Side-chain substitutions at the interface of a nanobody and a Calditrichaceae beta helix protein

A glutamate lay at the heart of the site, in a loop where binder hydroxyl groups converged on its carboxylate. It belonged to the target, a right-handed beta helix domain-containing protein from Calditrichaceae, of which the sequence used may represent one domain. The binder was a 115-residue nanobody. All structures and binding outcomes described here were computational estimates, and none was measured.

Target sequence: MKKQFYALIAGICFFTGLLSAETLQQAYQEALPGLGYDRLICLTPGEIYTGGLAIANEKIGIKGQGAILDLQGGMISATGSAVIDLDGCVVINGSRGLNLEGKAHSLVTHCTFYGNQYGIYAFTIGIVEVMNTILANNTTYGFACDENTTCILHYLDAYQNPGGNYMAWCES

Starting nanobody sequence: QVQLVESGGALVQPGGSLRLSCAASGFTISDMSSRWYRQAPGKEREWVAGMSGFDGVPSYEDSVKGRFTISRDDARNTVYLQMNSLKPEDTAVYYCNVYDDIKYWGQGTQVTVSS

A model of the two together, with the target as the first chain:
Amino acid sequence: MKKQFYALIAGICFFTGLLSAETLQQAYQEALPGLGYDRLICLTPGEIYTGGLAIANEKIGIKGQGAILDLQGGMISATGSAVIDLDGCVVINGSRGLNLEGKAHSLVTHCTFYGNQYGIYAFTIGIVEVMNTILANNTTYGFACDENTTCILHYLDAYQNPGGNYMAWCES
Amino acid sequence: QVQLVESGGALVQPGGSLRLSCAASGFTISDMSSRWYRQAPGKEREWVAGMSGFDGVPSYEDSVKGRFTISRDDARNTVYLQMNSLKPEDTAVYYCNVYDDIKYWGQGTQVTVSS
């Protein structure tokens, strides 16, 4: 019987015993507003969510809590005027772990991008801030940033990315 | 040889319309992202419009939104910028950029809006 969801309490992820999402798209579809986001995607620690997600003109937060996002060749993509913020996500097997184009903005904290083609691909006129994050074993680049993107990088550990840790176009 | 060539720039009166073309040769633009920039004399080049190759979602600089439309024709290997309700402040050299893991730039086409 499914009668009620407990509302999210501001500043916390509350699980109501619904452990049904197997894809990132499904977790997005089930997400509720929270913490100032149109959708706050709260992932279960230790779980694996498959497939990519594409957001346009929406403000999304993902609290990964150490969950694995296995993109299966896809990407987490923000285009148009979208905002997508990531905290505590392990992102693997993407064509682009995080793709930012158009006017998109992103804050990335406590994340690991491992084994993607690009870890983070920031070709937006928006602002991309990355902190406390690991970019490792991404086959082309760990971090790729266009000259028109405002990239703010703090405590970023990028290594063992065969194409390069950083693309040459990332300058402030 | 690899080329990206803009065309369609002209002298037009205020309120007029132009369609700019950005034709690629020597490589295929399908699924690549595309952008239009413009540069007026003595000013920095500014972004005007973009279209993501991933999902086709367009985005526009605020001053052109509702007047300009970016599009792509894969069969002709060409990106377009439809410019309506042109204003004197739209006067500039317009540049096309297409990219994925490599960027390509055109040489520019002059648009002049003057009475």
């Amino acid at each position: 019987m499914k009668k009620q969801f407990y509302a999210l309490i501001a500043g916390i992820c509350f699980f109501t015993g619904l452990l049904s999402a197997e894809t990132l798209q499904q977790a997005y579809q089930e997400a509720l507003p929270g913490l100032g986001y149109d959708r706050l995607i709260c992932l279960t620690p230790g779980e694996i969510y498959t497939g990519g997600l594409a957001i346009a003109n929406e403000k999304i937060g993902i609290k990964g809590q150490g969950a694995i996002l296995d993109l299966q060749g896809g990407m987490i993509s923000a285009t148009g005027s979208a905002v997508i913020d990531l905290d505590g996500c392990v992102v693997i097997n993407g064509s682009r772990g995080l793709n930012l184009e158009g006017k998109a903005h992103s804050l990335v904290t406590h994340c690991t991008f491992y084994g993607n083609q690009y870890g983070i691909y920031a070709f937006t006129i928006g602002i991309v801030e990355v902190m406390n994050t690991i970019l490792a074993n991404n086959t082309t680049y760990g971090f790729a940033c266009d000259e028109n993107t405002t990239c703010i990088l703090h405590y970023l550990d990028a290594y063992q990315n065969p194409g390069g840790n950083y693309m040459a176009w990332c300058e402030s | 040889q690899v080329q990206l060539v803009e065309s369609g720039g002209a002298l037009v009166q205020p309120g007029g319309s132009l369609r700019l073309s950005c034709a690629a040769s020597g490589f295929t633009i399908s699924d690549m992202s595309s952008r239009w920039y413009r540069q007026a004399p003595g000013k920095e080049r500014e972004w005007v419009a973009g279209m993501s190759g991933f999902d086709g979602v367009p985005s526009y600089e605020d001053s052109v939104k509702g007047r300009f439309t970016i599009s792509r024709d894969d069969a002709r290997n060409t990106v377009y910028l439809q410019m309506n309700s042109l204003k004197p402040e739209d006067t500039a050299v317009y540049y096309c950029n297409v990219y994925d893991d490599i960027k390509y730039w055109g040489q520019g086409t002059q648009v002049t809006v003057s009475s």

Residues were numbered sequentially along each chain, without an antibody numbering scheme. In the starting model, that glutamate, target Glu101, accepted hydrogen bonds from binder Ser33 in CDR1, Ser52 in CDR2 and Tyr99 in CDR3. Each design was compared with the parent sequence, meaning the best sequence found up to that point.

The first design carried Tyr99Leu in CDR3, and the modelled interface deteriorated. Besides bonding to target Glu101, the tyrosine had rested against target Tyr121 and Phe123. Leucine, which has neither a hydroxyl nor an aromatic ring, made no lasting contact. Binder Arg35 gained packing against target Phe123, but binder Asp101 lost its contact with target Tyr118. Tyrosine was retained.

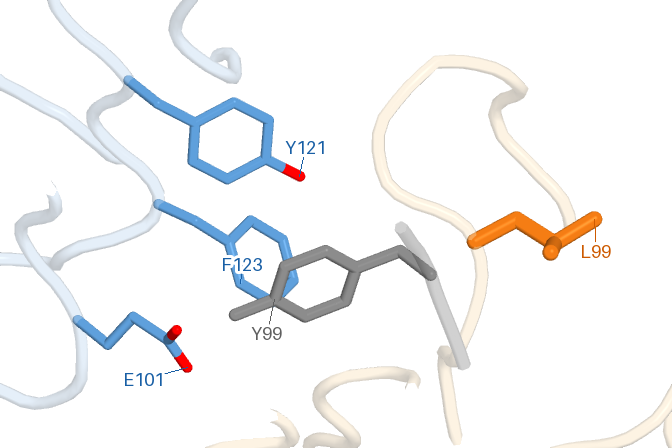
Binder Tyr99Leu, with the old side chain in gray, the new one in orange, and target Glu101, Tyr121 and Phe123 in blue. In every panel, a dashed line is a polar contact in that particular model; the description keeps to bonds found in a majority of the models.

Arg35Asp, in CDR1, was predicted to diminish binding greatly. Arginine had formed a salt bridge with target Asp146 and a hydrogen bond to the backbone of target Phe123. The variant could not be placed reliably on the target, plausibly because a short, negative side chain could neither reach that backbone nor pair with another acid. It was discarded.

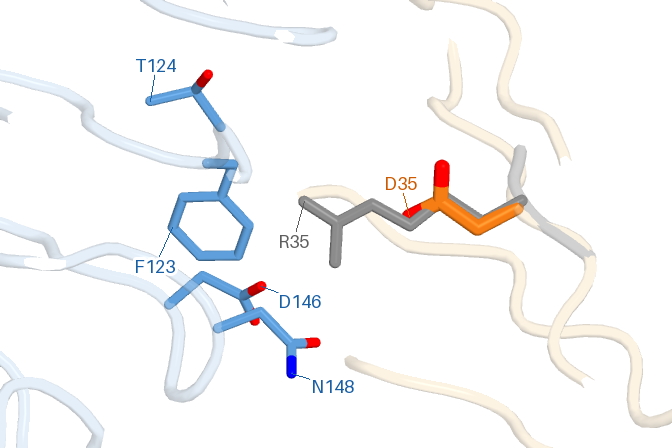
Binder Arg35Asp superimposed on the parent pose, with target Phe123, Thr124, Asp146 and Asn148.

With Asp101Pro/Ile102Val in CDR3, the modelled interface improved. Binder Asp101 had touched target Tyr118, whereas proline lay against target Tyr121, Phe123 and Met167, a largely nonpolar patch suited to its ring. Binder position 102 had no persistent target contact before or after. Binder Asp100 exchanged a backbone hydrogen bond to target Tyr121 for a salt bridge with target Arg96, binder Ser52 gained packing against target Glu101, and binder Lys103 lost contact with target Phe123. The contacts pointed to proline as the likelier contributor, but the substitutions were not separated here. Both entered the parent sequence.

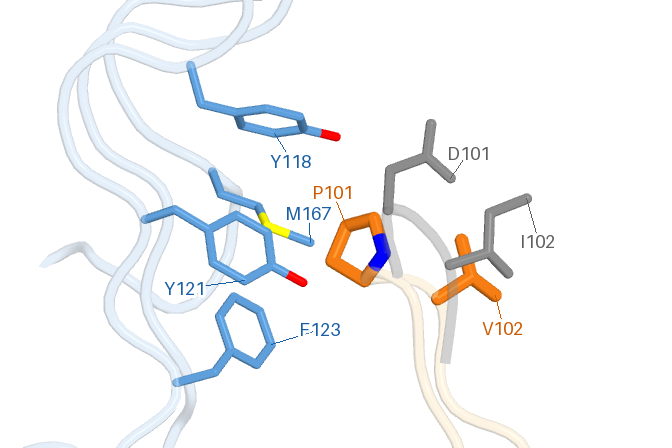
Binder Asp101Pro/Ile102Val, with target Tyr118, Tyr121, Phe123 and Met167.

The next design combined Ser59Asp/Asp100Glu, in CDR2 and CDR3, and was predicted to be strongly deleterious. In the parent sequence, Ser59 lay against target Gly80 and Lys103, and Asp100 paired with target Arg96. No dependable model of the new complex emerged. A carboxylate may have fitted poorly beside the glycine despite the nearby lysine, or the longer glutamate may have disturbed the salt bridge. Neither substitution could be blamed alone, and neither was kept.

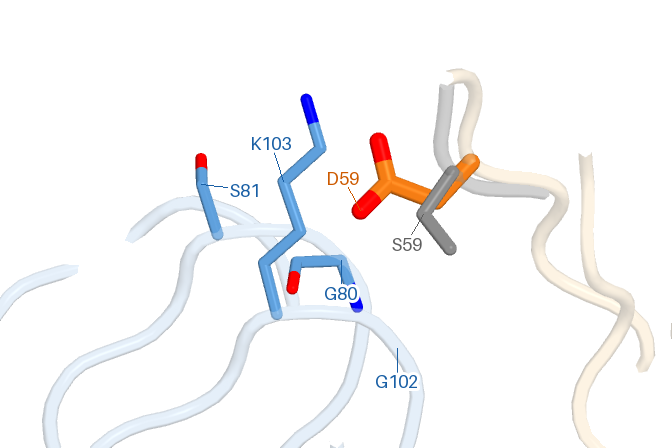
Binder Ser59Asp, with target Gly80, Ser81, Gly102 and Lys103.

Ser52Asp, in CDR2, caused the modelled interface to deteriorate sharply. Serine had nestled against target Thr79 and Glu101, and the variant had no well-defined binding position. Aspartate would have brought a negative charge close to the carboxylate of target Glu101, making repulsion a reasonable explanation, though added bulk could also have mattered. Serine stayed.

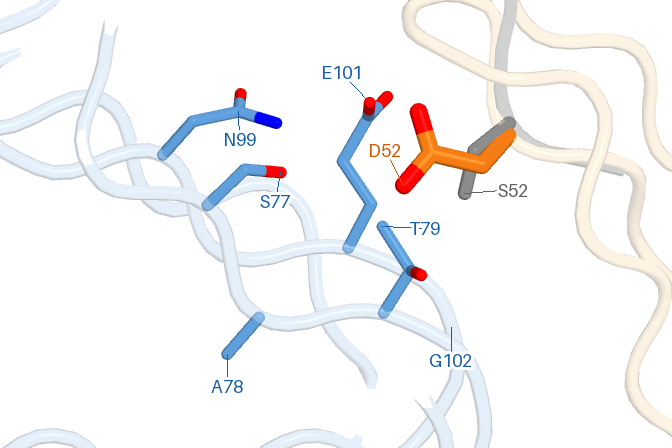
Binder Ser52Asp superimposed on the parent pose, with target residues including Ser77, Thr79, Asn99 and Glu101.

A design with Tyr99Asn in CDR3 was predicted to diminish binding severely. In the parent sequence of that stage, tyrosine bonded to target Glu101 and the backbone of target Phe123, and also leaned on that phenylalanine. The asparagine variant gave no trustworthy arrangement and was dropped. Together with the leucine result, this suggested that neither polarity nor hydrophobicity alone replaced a hydroxyl held at the end of an aromatic ring.

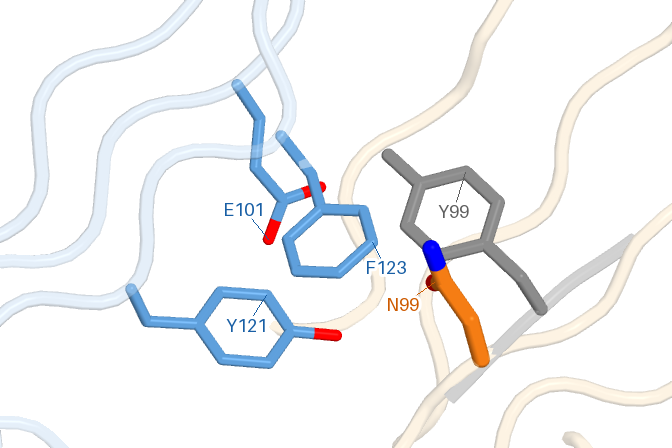
Binder Tyr99Asn, with target Glu101, Tyr121 and Phe123.

Ser52Thr, in CDR2, was predicted to be highly deleterious. Threonine preserved the hydroxyl and added only a methyl group, yet the binder could no longer be positioned with confidence. The space against target Thr79 and Glu101 was probably too tight for a branched side chain, a constraint that could have affected aspartate as well. The parent sequence was unchanged.

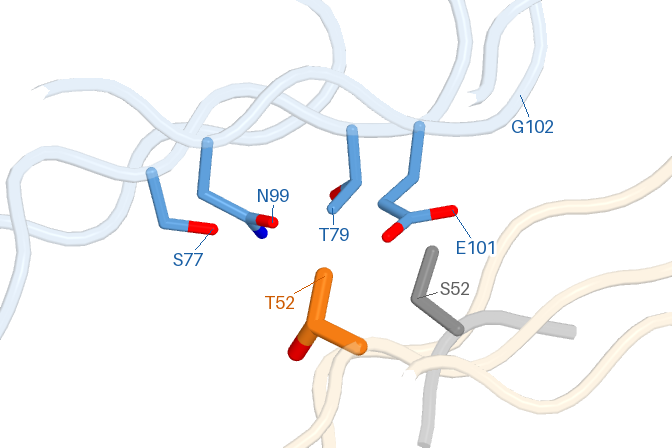
Binder Ser52Thr, with target Ser77, Thr79, Asn99, Glu101 and Gly102.

When Ser33Phe was introduced into CDR1, the modelled interface deteriorated markedly. Serine had donated a hydrogen bond to target Glu101. Phenylalanine could not do so, and would have placed a large nonpolar ring beside the charge. Either effect might explain why no reliable complex was obtained, and the substitution was rejected.

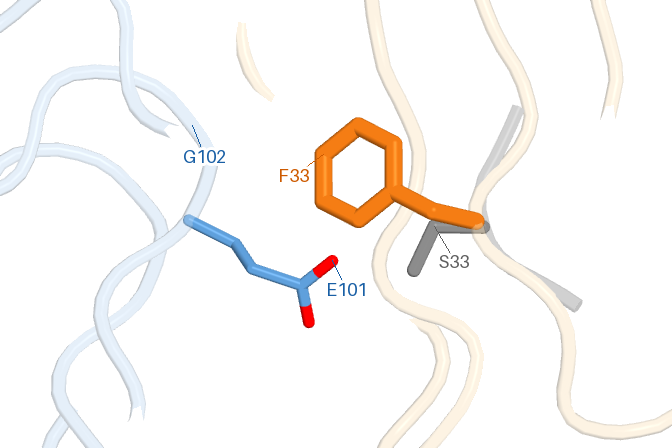
Binder Ser33Phe superimposed on the parent pose, with target Glu101 and Gly102.

The pair Arg35Lys/Phe54Tyr, in CDR1 and CDR2, was predicted to diminish binding substantially. Arginine had engaged target Asp146 and the Phe123 backbone, while phenylalanine covered target Ala54, Met75 and Ser77. The placement of the variant was uncertain. Lysine kept the charge but lacked the reach and hydrogen-bonding geometry of arginine, and tyrosine added a hydroxyl to an already large ring. Either or both could have been responsible, and the pair was set aside.

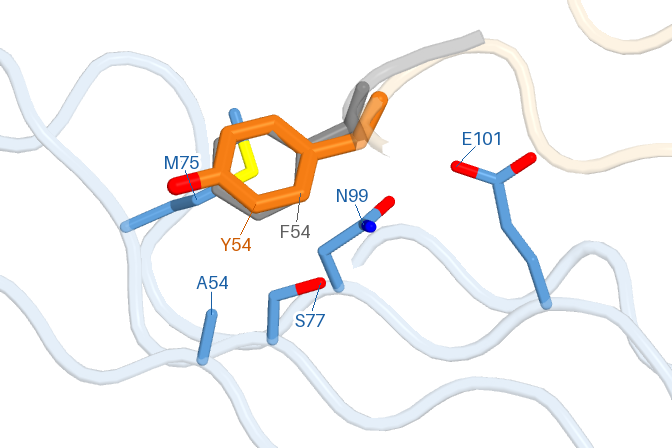
Binder Phe54Tyr, with target Ala54, Met75, Ser77, Asn99 and Glu101.

For Asp55Leu in CDR2, the predicted effect was strongly deleterious. Aspartate had both touched target Thr79 and formed a hydrogen bond with it. The leucine variant settled into no convincing orientation, perhaps because its side chain left the threonine hydroxyl without a partner. Aspartate was retained.

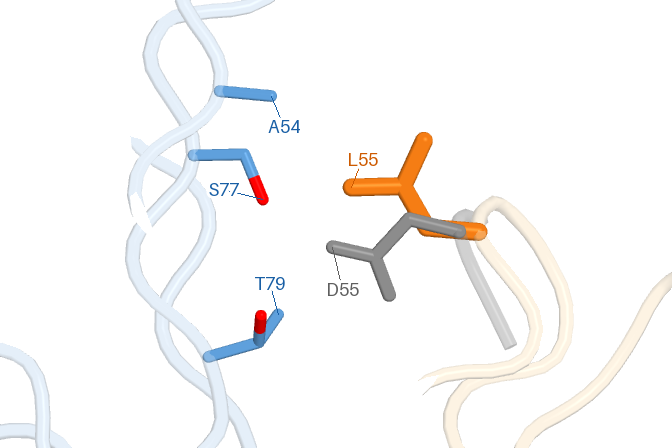
Binder Asp55Leu superimposed on the parent pose, with target Ala54, Ser77 and Thr79.

Pro58Val, further along CDR2, made the modelled interface deteriorate greatly. Proline had only grazed target Gly80, and valine made no stable contact. Elsewhere, packing was lost between binder Ser52 and target Glu101, binder Asp55 and target Thr79, and binder Ser59 and target Lys103, although binder Tyr99 gained contact with target Tyr121. Losses spread along CDR2 suggested that the rigid proline helped to shape the loop. It remained in the parent sequence.

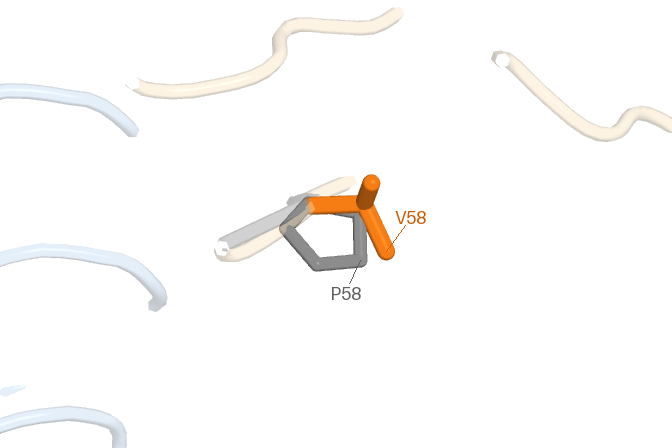
Binder Pro58Val, with no target residue near enough to be drawn.

Phe54Val, also in CDR2, was predicted to boost binding. Where phenylalanine had spanned target Ala54, Met75 and Ser77, valine touched only the methionine, while binder Ser52 regained a hydrogen bond to target Glu101. The smaller side chain may have preserved the useful hydrophobic contact while letting the loop settle toward the glutamate. This reading was compatible with the earlier design containing tyrosine here, although that design also carried Arg35Lys. Valine was carried forward.

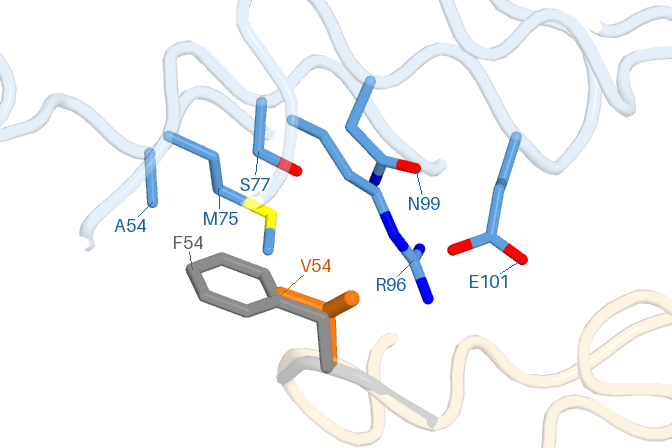
Binder Phe54Val, with target residues including Ala54, Met75, Ser77 and Glu101.

In CDR3, Pro101Asn was predicted to be severely deleterious. Asparagine gave up the contacts of proline with target Tyr121, Phe123 and Met167, and instead touched and hydrogen-bonded to target Tyr118. The backbone of binder Asp100 again bonded to target Tyr121, much as in the starting design. The added hydrogen bonds apparently did not compensate for leaving the nonpolar patch, which supported a role for proline in the earlier double substitution. Proline was kept.

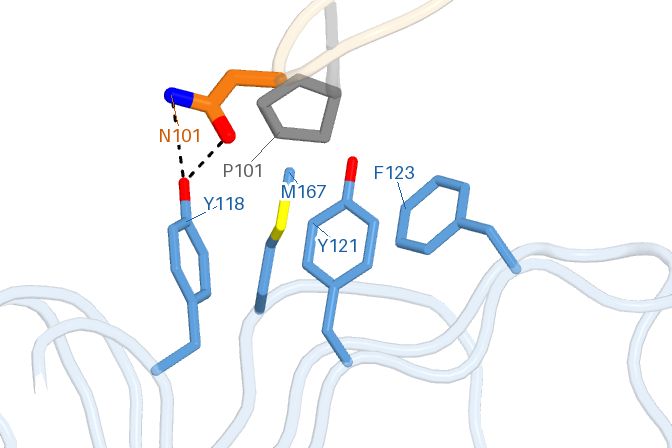
Binder Pro101Asn, with target Tyr118, Tyr121, Phe123 and Met167.

With Gly53Ala in CDR2, the modelled interface improved. Neither residue contacted the target consistently, so direct interactions did not explain the result. Binder Ser59 did gain packing against target Gly102, as did binder Tyr99 against target Glu101. Alanine restricts the backbone more than glycine and may have steadied the loop. It joined the parent sequence.

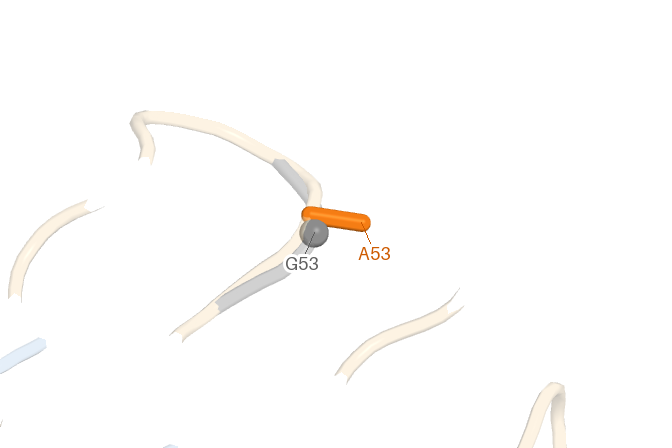
Binder Gly53Ala, with no target residue near enough to be drawn.

Asp55Leu was then tested in the CDR2 loop containing Ala53 and Val54, and was again predicted to diminish binding greatly. The aspartate had still been bonded to and resting against target Thr79, and its replacement once more left the complex poorly defined. The altered neighbours had evidently not made a nonpolar residue acceptable here, and leucine was rejected.

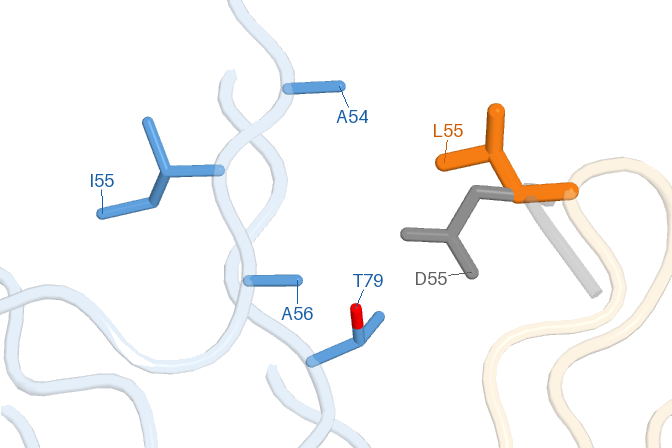
Binder Asp55Leu superimposed on the parent pose, with target Ala54, Ile55, Ala56 and Thr79.

Asp55Asn, at the same position, was predicted to be deleterious, though less so than leucine. Asparagine kept the hydrogen bond to target Thr79 but not the close packing. Binder Val57 came into contact with that threonine, while binder Ser52 lost its packing against target Thr79 and Glu101. Hydrogen bonding thus seemed to supply only part of what aspartate offered, with the remainder perhaps due to the charge or geometry of the carboxylate. Aspartate stayed.

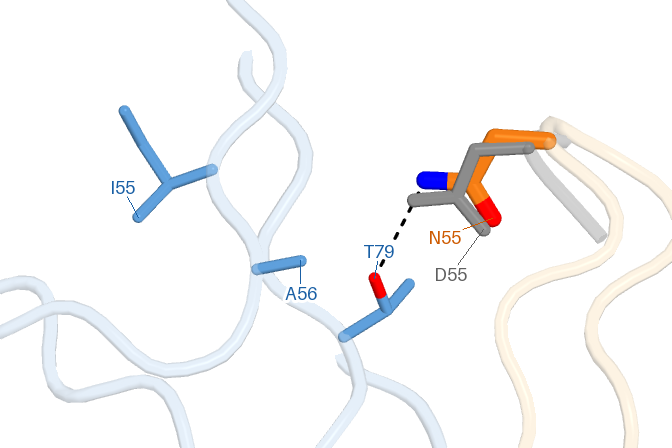
Binder Asp55Asn, with target Ile55, Ala56 and Thr79.

The best design overall carried Gly53Ala/Phe54Val/Asp101Pro/Ile102Val. Its modelled interface was greatly improved over that of the starting nanobody and was predicted with confidence.

Final nanobody sequence: QVQLVESGGALVQPGGSLRLSCAASGFTISDMSSRWYRQAPGKEREWVAGMSAVDGVPSYEDSVKGRFTISRDDARNTVYLQMNSLKPEDTAVYYCNVYDPVKYWGQGTQVTVSS

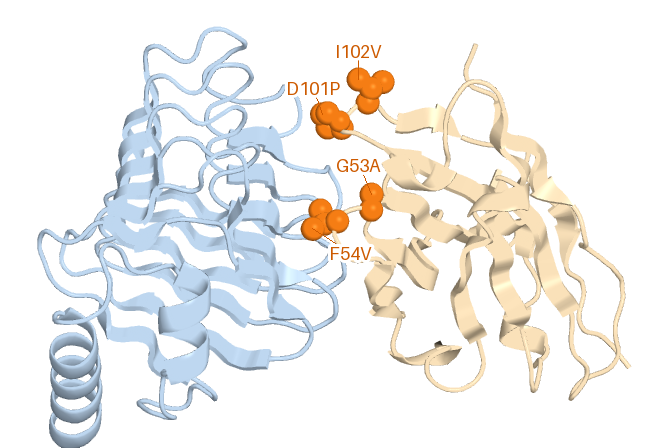
The whole final complex, with the target in pale blue, the binder in pale orange and the side chains that differ from the start as orange spheres.

Taken together, the predictions favored a binder that surrounded target Glu101 with hydroxyl groups, using small serines at positions 33 and 52 and a tyrosine at 99 that also met target Tyr121 and Phe123. They favored arginine at binder position 35 for target Asp146 and the Phe123 backbone, and aspartate at 55 for target Thr79. Compact nonpolar residues suited the hydrophobic surfaces, with binder Val54 against target Met75 and binder Pro101 against target Tyr121, Phe123 and Met167, while binder Ala53 and Pro58 appeared to support CDR2 indirectly. Other contacts persisted but were never tested by substitution, including binder Tyr37 with target Asn148, binder Trp47, Tyr60 and Asp62 with target Lys103, and the binder's own Lys103 with target Asp146 and Glu147. In the binder, the predictions argued against extra bulk or negative charge facing the central glutamate, shorter nonaromatic residues at 99, charge reversal at 35, loss of the carboxylate at 55, and small polar residues in place of proline at 101.